Researcher: The target is the AraC effector-binding domain-containing protein from bacteria, possibly just one domain of it, and the binder is an 84-residue minibinder.

Target sequence: MKPIQREEFTVRGLSVRTTNRAETQPETAIIPGLWQEFGRVCGNCAEPVRVYGVYSDYDSDIHGEFAVTAALPGDFPHPGAREVTIPAGTYLSFEGSGPCPATVIALWQKVWEYFARGNAPARTYRCDFEEYTGRESVAIFIGITNGKEENA

Starting design: GLMKQIQVLLLPVIQFYLFNGDAGGSFPVKDYDDGETYTVTIQSLKVKPDKDYWDATVKFKLEDEDGNSKNETMELKVKKLKLN

Here is the predicted structure of the unmutated complex.
């Protein structure tokens, strides 16, 4: 993984609000249904399409509510569509290749391990996102503070 | 325990199957009770719709650090989302 600067960009898709607690139980988890509905809408999208999973609008940190958005970089013709702005800033990128979802699951585990070790940069809890650029290509971007970057 | 930890991680597996029609691969799970890391390999996934949920059956191989393995089956009911 390595720090990278990303410029601001927007994506469009379907959003829900949830908590990590709700997402650990099949009967309360709503992220799977979000992606099923997103897939139903974009099933006729032209190739190639990048796909985003965006974690934003945190009430606090990992313990509070946050928004999850399944999204495309272009138009998303659905009456419930939401536009989400991914802010410019410094992100720590974790890249992987291989079958999904196993690859992205393993990447999240690397993220959790890295930030648990005590020497990681502080997370912003402004926006984190997954970027799928192919059938077996994914990266996770975690928003971090780098001291000097906060002068923007 | 370990099987509950695995259940949590199977939710994104079902998610990708519902989105993409396919899901596979292997991922690690660290068991908090014994400190060992197991490898879960997805072998098959069957998802059947019901009125309010998806009935998912996931078959997977569970392998310990010594290479001993066994086949497991887990059944989950995953809530359907209704959007306005």

How does the binder sit?

Modeller: Every structure and binding effect here is computed from a model's assessment of the interface, with nothing measured. The binder's first helix lies across target residues Thr24, Pro26, Trp35, Pro101 and Ile105. The following loop and first strand run past the target's Cys100, Ala102 and Gln109, while the binder's tail reaches target Leu14, Val16 and Leu34.

Researcher: What happens on changing binder tryptophan 54 to phenylalanine? It sits in the third strand, against target Gln36.

Modeller: The variant scores level with the start, which remains the parent, meaning the best design so far. Phenylalanine still meets Gln36, so a smaller ring seems adequate, although binder Lys79 loses its backbone hydrogen bond to target Pro26.

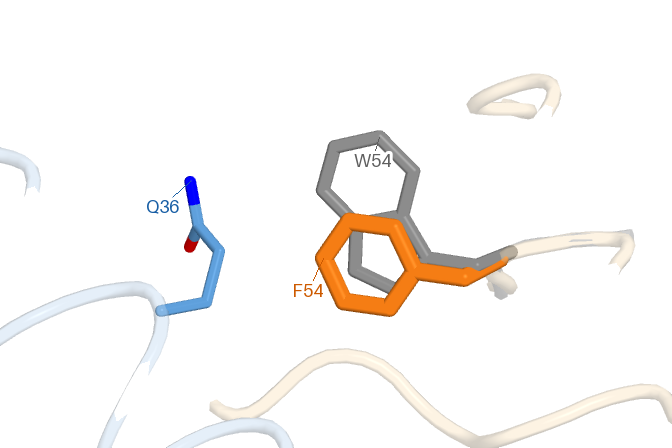
Tryptophan 54 to phenylalanine beside target Gln36, with the old side chain gray, the new one orange and target residues blue. Throughout, dashed lines are the polar contacts of just the one model drawn; the description keeps to bonds found in a majority of the models.

Researcher: And leucine 76 to tyrosine, in the fourth strand? The leucine only grazes target Pro26.

Modeller: Predicted binding is essentially unchanged, and the parent stays. Tyrosine rests more fully against Pro26, but binder Lys79 loses its hydrogen bond to that residue, so gain and loss may cancel.

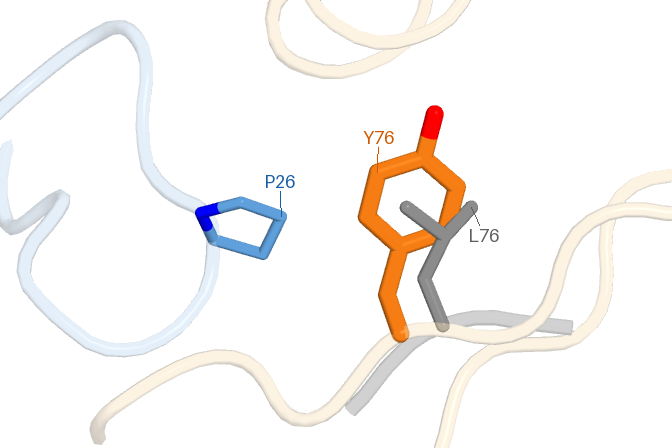
Leucine 76 to tyrosine, with target Pro26.

Researcher: Binder Phe27, in the first strand, lies against target Ala102 and Ile105. What about phenylalanine 27 to alanine?

Modeller: It underperforms the parent in silico. No reliable placement emerges for this variant, but a methyl group presumably leaves much of that nonpolar patch uncovered.

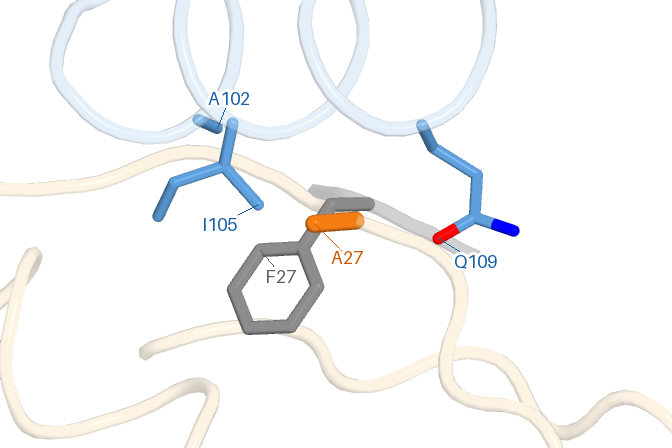
Phenylalanine 27 to alanine, with target Ala102, Ile105 and Gln109.

Researcher: In the loop after the helix, binder Gly24 shares a backbone hydrogen bond with target Cys100. How does glycine 24 to serine fare?

Modeller: It is predicted to boost binding greatly, and this variant becomes the parent. The hydrogen bond persists, while binder Leu9 now reaches target Trp112 and binder Ile42 meets target Pro101. Serine allows fewer backbone conformations than glycine, so it may steady the loop and help seat the whole binder.

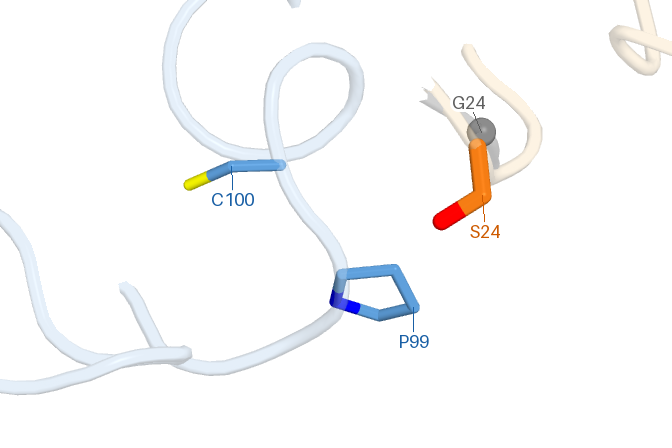
Glycine 24 to serine, with target Pro99 and Cys100.

Researcher: With Ser24 in place, what does valine 13 to leucine do? That helix residue touches target Pro101.

Modeller: The variant scores far below the parent. Leucine still touches Pro101, but binder Ala23 loses that contact, binder Ser24 loses its bond to target Cys100, and binder Leu18 leaves target Pro32. The longer side chain may wedge the neighbouring loop away from the target.

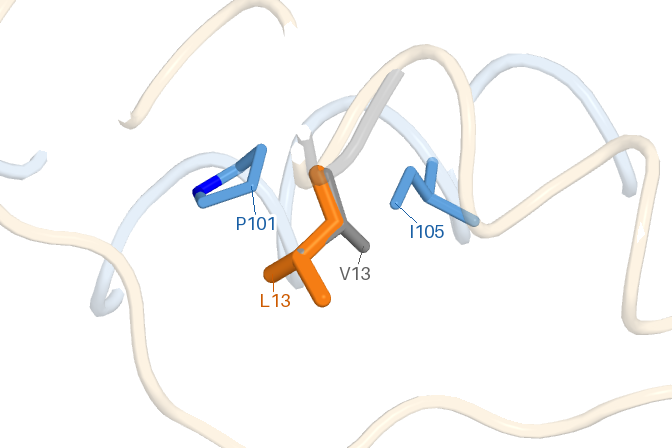
Valine 13 to leucine, with target Pro101 and Ile105.

Researcher: What about phenylalanine 27 to leucine, where the ring covers target Ala102 and Ile105?

Modeller: This is expected to be a much weaker binder. Leucine keeps both neighbours and binder Leu11 gains target Gln25, but the recently acquired contacts of binder Leu9 and Ile42 disappear. The broad ring may set the binder's position in a way leucine cannot.

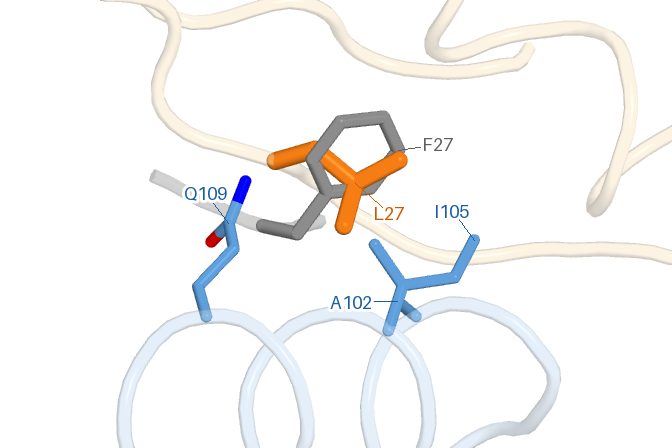
Phenylalanine 27 to leucine, with target Ala102, Ile105 and Gln109.

Researcher: The helix's Phe16 contacts target Cys100 and Pro101 in this parent. What follows from phenylalanine 16 to isoleucine?

Modeller: The substitution is predicted to destabilize the complex severely. Isoleucine retains both contacts, yet binder Ala23 and Ile42 part from Pro101, and binder Ser24 no longer bonds to Cys100. Isoleucine branches next to the backbone, which may fit this helical site poorly and disturb the loop.

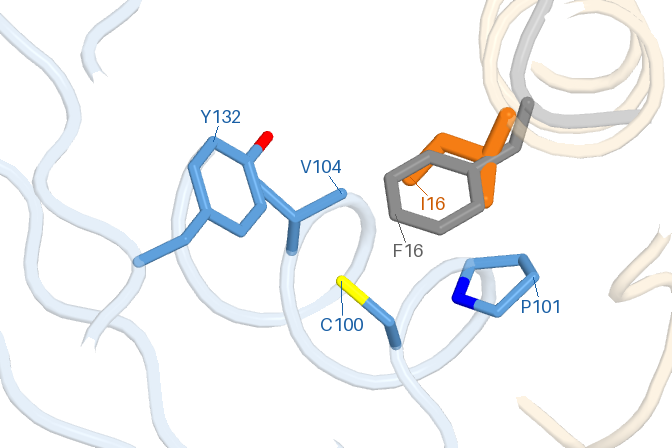
Phenylalanine 16 to isoleucine, with target Cys100, Pro101, Val104 and Tyr132.

Researcher: And tryptophan 54 to asparagine? The tryptophan currently rests against target Gly33 and Gln36.

Modeller: It underperforms by a wide margin in silico, with a bound arrangement too uncertain to describe. A small polar side chain probably cannot replace the surface that either aromatic ring offers the target's helix.

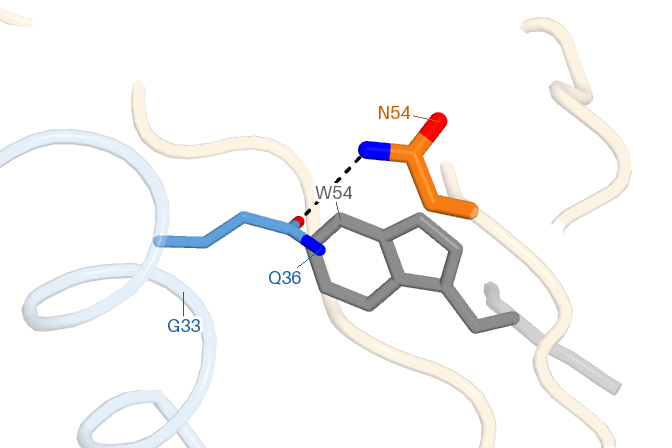
Tryptophan 54 to asparagine, with target Gly33 and Gln36.

Researcher: How about phenylalanine 16 to methionine, replacing the ring against target Cys100 and Pro101?

Modeller: That scores below the parent. Methionine preserves both contacts and nothing shifts elsewhere, so the contacts do not explain the drop. Holding a flexible chain still may carry a cost.

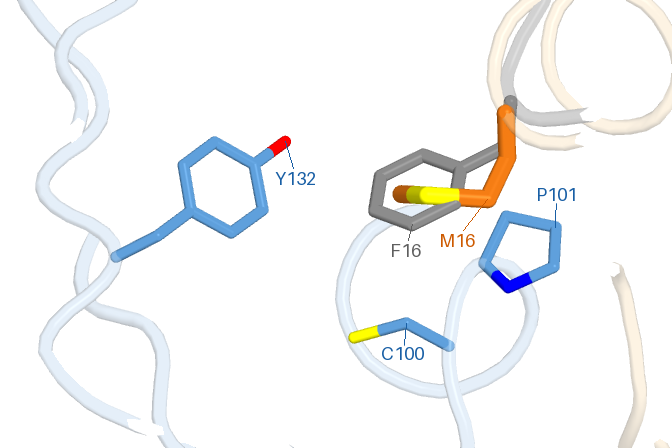
Phenylalanine 16 to methionine, with target Cys100, Pro101 and Tyr132.

Researcher: Binder Asn20, at the helix's end, has no consistent target partner. What does asparagine 20 to arginine do?

Modeller: It outperforms the parent in silico and is carried forward alongside Ser24. The arginine lies against target Arg135 and hydrogen bonds to its backbone, while binder Leu9 loses target Trp112. Two positive charges now sit close together, but the added bond and contact apparently outweigh the repulsion.

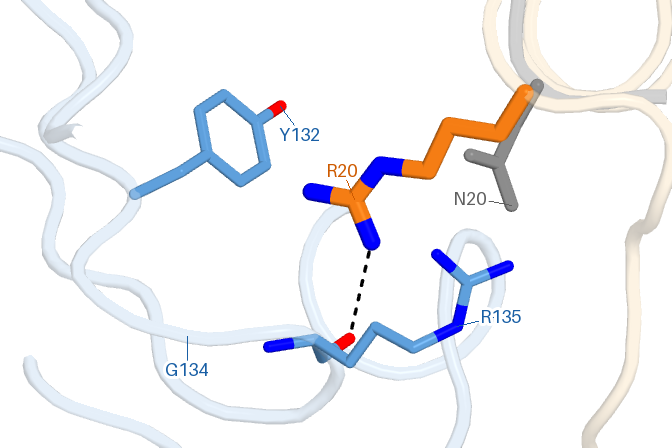
Asparagine 20 to arginine, with target Tyr132, Gly134 and Arg135.

Researcher: On that parent, what about alanine 23 to glycine? This loop alanine touches target Pro101.

Modeller: It is predicted to diminish binding. Glycine makes a backbone hydrogen bond with target Cys100, binder Lys4 bonds to target Thr24 and Gln25, and binder Leu9 meets target Ile105. However, binder Leu11, Pro12 and Phe16 lose target Thr24, Ile105 and Cys100, respectively. The extra hydrogen bonds seem not to repay the disturbed fit of the helix.

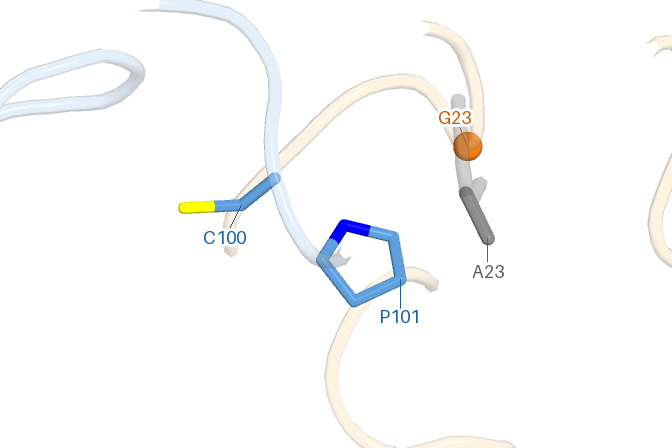
Alanine 23 to glycine, with target Cys100 and Pro101.

Researcher: With Arg20 present, binder Phe16 contacts target Cys100, Pro101, Val104 and Tyr132. How does phenylalanine 16 to methionine fare here?

Modeller: It scores about even with the parent and is not adopted. Methionine keeps only Cys100 and Pro101, while binder Phe19 gains target Val51. Its cost seems to depend on the background, perhaps because Arg20 helps secure this end of the helix.

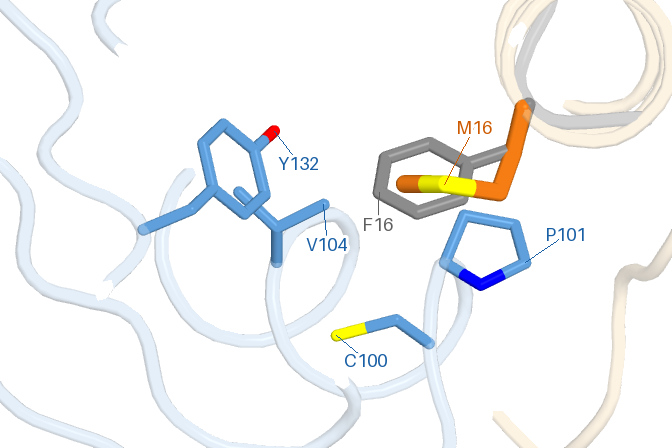
Phenylalanine 16 to methionine, with target Cys100, Pro101, Val104 and Tyr132.

Researcher: And phenylalanine 27 to leucine in this background, where the ring still meets target Ala102 and Ile105?

Modeller: The variant is expected to be a weaker binder. Both contacts survive and binder Leu11 gains target Gln25, but binder Ala23 and Ile42 leave target Pro101, and binder Pro28 loses its backbone hydrogen bond to target Gln109. Again, the ring appears to support contacts beyond its own.

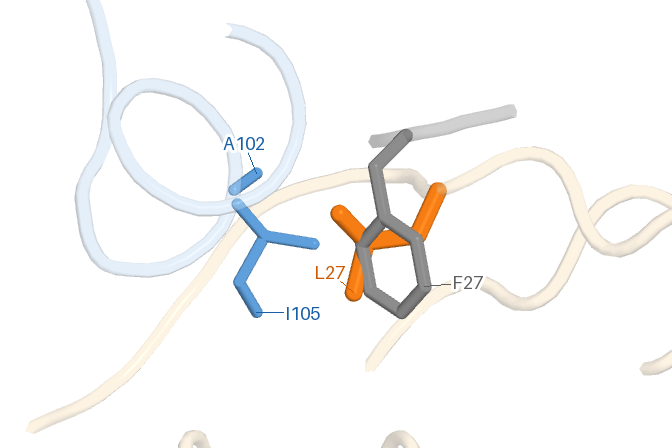
Phenylalanine 27 to leucine, with target Ala102 and Ile105.

Researcher: Next door in the strand, binder Ser26 just brushes target Ala102. What about serine 26 to histidine?

Modeller: It scores far below the parent. Histidine makes similarly little contact. Binder Ser24 loses a backbone bond to Ala102, binder Ile42 leaves target Pro101, and binder Lys79 trades its bond with target Pro26 for contact with target Thr28. The bulkier ring may shift the binder without adding useful surface.

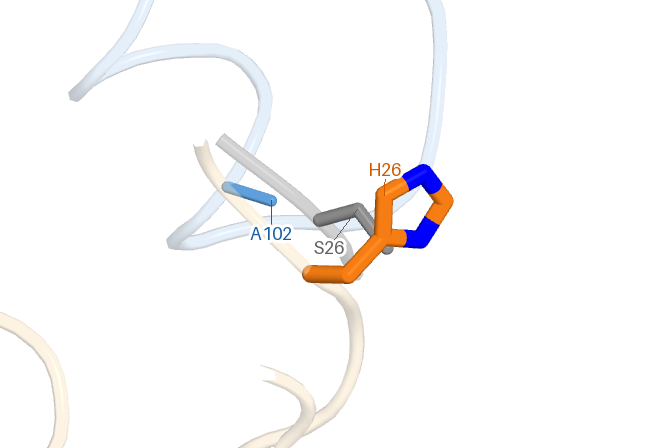
Serine 26 to histidine, with target Ala102.

Researcher: The helix's Gln15 lies against target Pro32 and Trp35. What comes of glutamine 15 to valine?

Modeller: The substitution is predicted to diminish binding sharply. Valine touches both residues, but binder Leu18 slips off Pro32. That modest change hardly explains so large a drop, though glutamine's reach and greater preference for helices may matter.

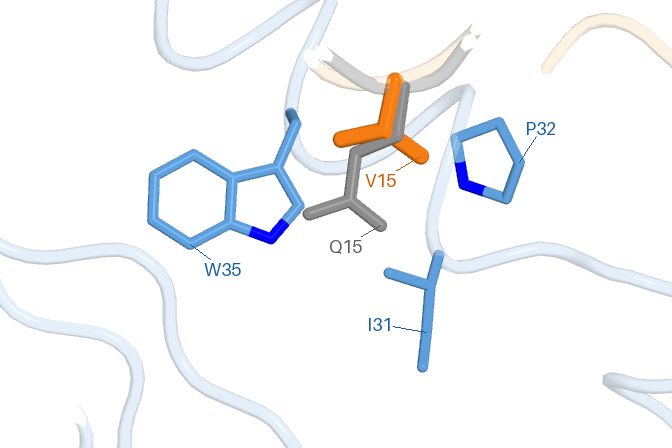
Glutamine 15 to valine, with target Ile31, Pro32 and Trp35.

Researcher: What about phenylalanine 16 to valine, where the ring spans target Cys100, Pro101, Val104 and Tyr132?

Modeller: In silico, it underperforms heavily. Valine reaches only Pro101. It shares isoleucine's early branching and is shorter still, so it probably cannot fill this site.

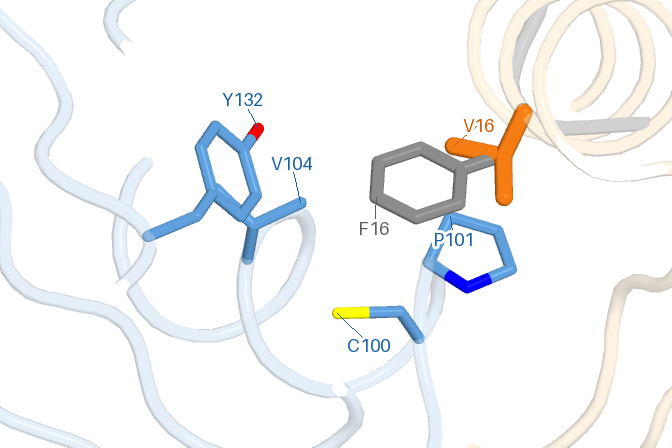
Phenylalanine 16 to valine, with target Cys100, Pro101, Val104 and Tyr132.

Researcher: In the tail, binder Leu83 touches target Leu14 and Glu37. How does leucine 83 to lysine compare?

Modeller: Predicted binding is about the same, so leucine stays. Lysine only skims Glu37, forming no salt bridge despite the opposite charges. Binder Leu76 and Leu81 lose target Pro26 and Val16, respectively, while binder Phe19 gains target Val51. This tail position may simply contribute little.

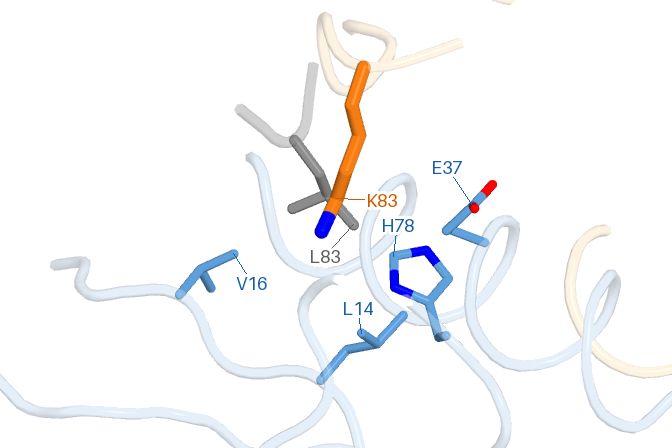
Leucine 83 to lysine, with target Leu14, Val16, Glu37 and His78.

Researcher: And tryptophan 54 to phenylalanine on the present parent, where the tryptophan meets target Gln36?

Modeller: The two score alike, and tryptophan is retained. Phenylalanine maintains the contact, binder Phe19 gains target Val51, and binder Arg20 no longer nestles against target Arg135. Either aromatic ring appears to serve.

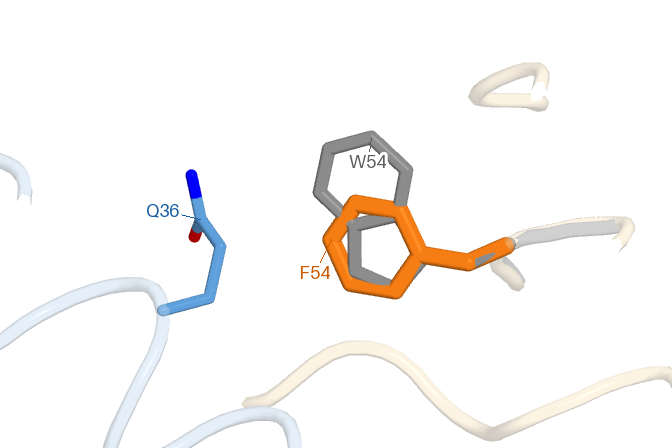
Tryptophan 54 to phenylalanine, with target Gln36.

Researcher: The loop's Gly25 lightly contacts target Pro99 and Ala102. What does glycine 25 to proline do?

Modeller: It is predicted to destabilize the complex greatly. Proline finds no lasting contact, binder Ser24 loses its bond to Ala102, and binder Ala23 and Leu18 leave target Pro101 and Pro32, respectively. Proline restricts the backbone and lacks an amide hydrogen, so it probably prevents the loop from taking its bound shape.

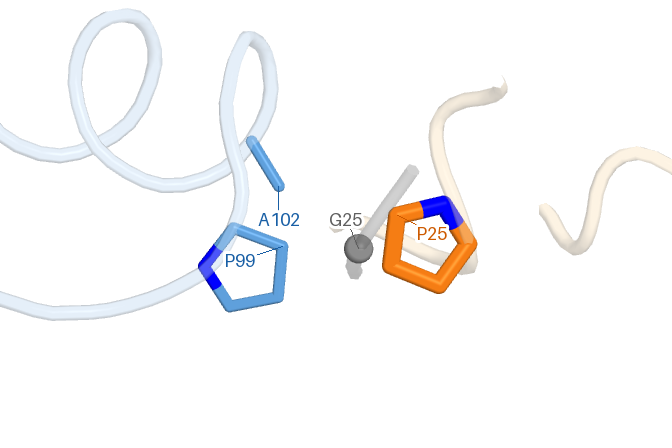
Glycine 25 to proline, with target Pro99 and Ala102.

Researcher: Which design comes out best overall?

Modeller: The one combining glycine 24 to serine with asparagine 20 to arginine. It scores far above the start, with a confidently predicted interface. Binder Ser24 makes backbone hydrogen bonds to target Cys100 and Ala102, and target Arg135 engages both binder Arg20 and, through a salt bridge, binder Asp22.

Final sequence: GLMKQIQVLLLPVIQFYLFRGDASGSFPVKDYDDGETYTVTIQSLKVKPDKDYWDATVKFKLEDEDGNSKNETMELKVKKLKLN

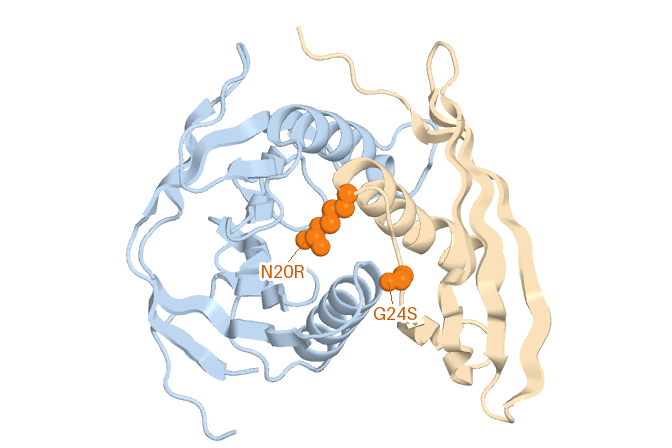
The final complex, with the target pale blue, the binder pale orange and the substituted Arg20 and Ser24 side chains as orange spheres.

Researcher: So what does this target want from a binder?

Modeller: The predictions favor a close fit around the target's stretch from Cys100 to Ile105. On the binder, that means phenylalanine at 27, compact valine at 13, and phenylalanine at 16, where methionine keeps pace only in the Arg20 background. They favor small residues from 23 to 26, with serine at 24 pairing its backbone with the target's, and arginine at 20 reaching the backbone of target Arg135. Along the target helix bearing Pro32, Trp35 and Gln36, they favor binder glutamine at 15 and an aromatic ring at 54. Binder positions 76 and 83 tolerate the substitutions tried.

They disfavor valine at 15, valine or isoleucine at 16, smaller side chains at 27, a small polar one at 54, added bulk at 13 or 26, glycine at 23 and proline at 25. A substitution can keep its own contacts while costing its neighbours theirs, so each is best judged across the whole interface.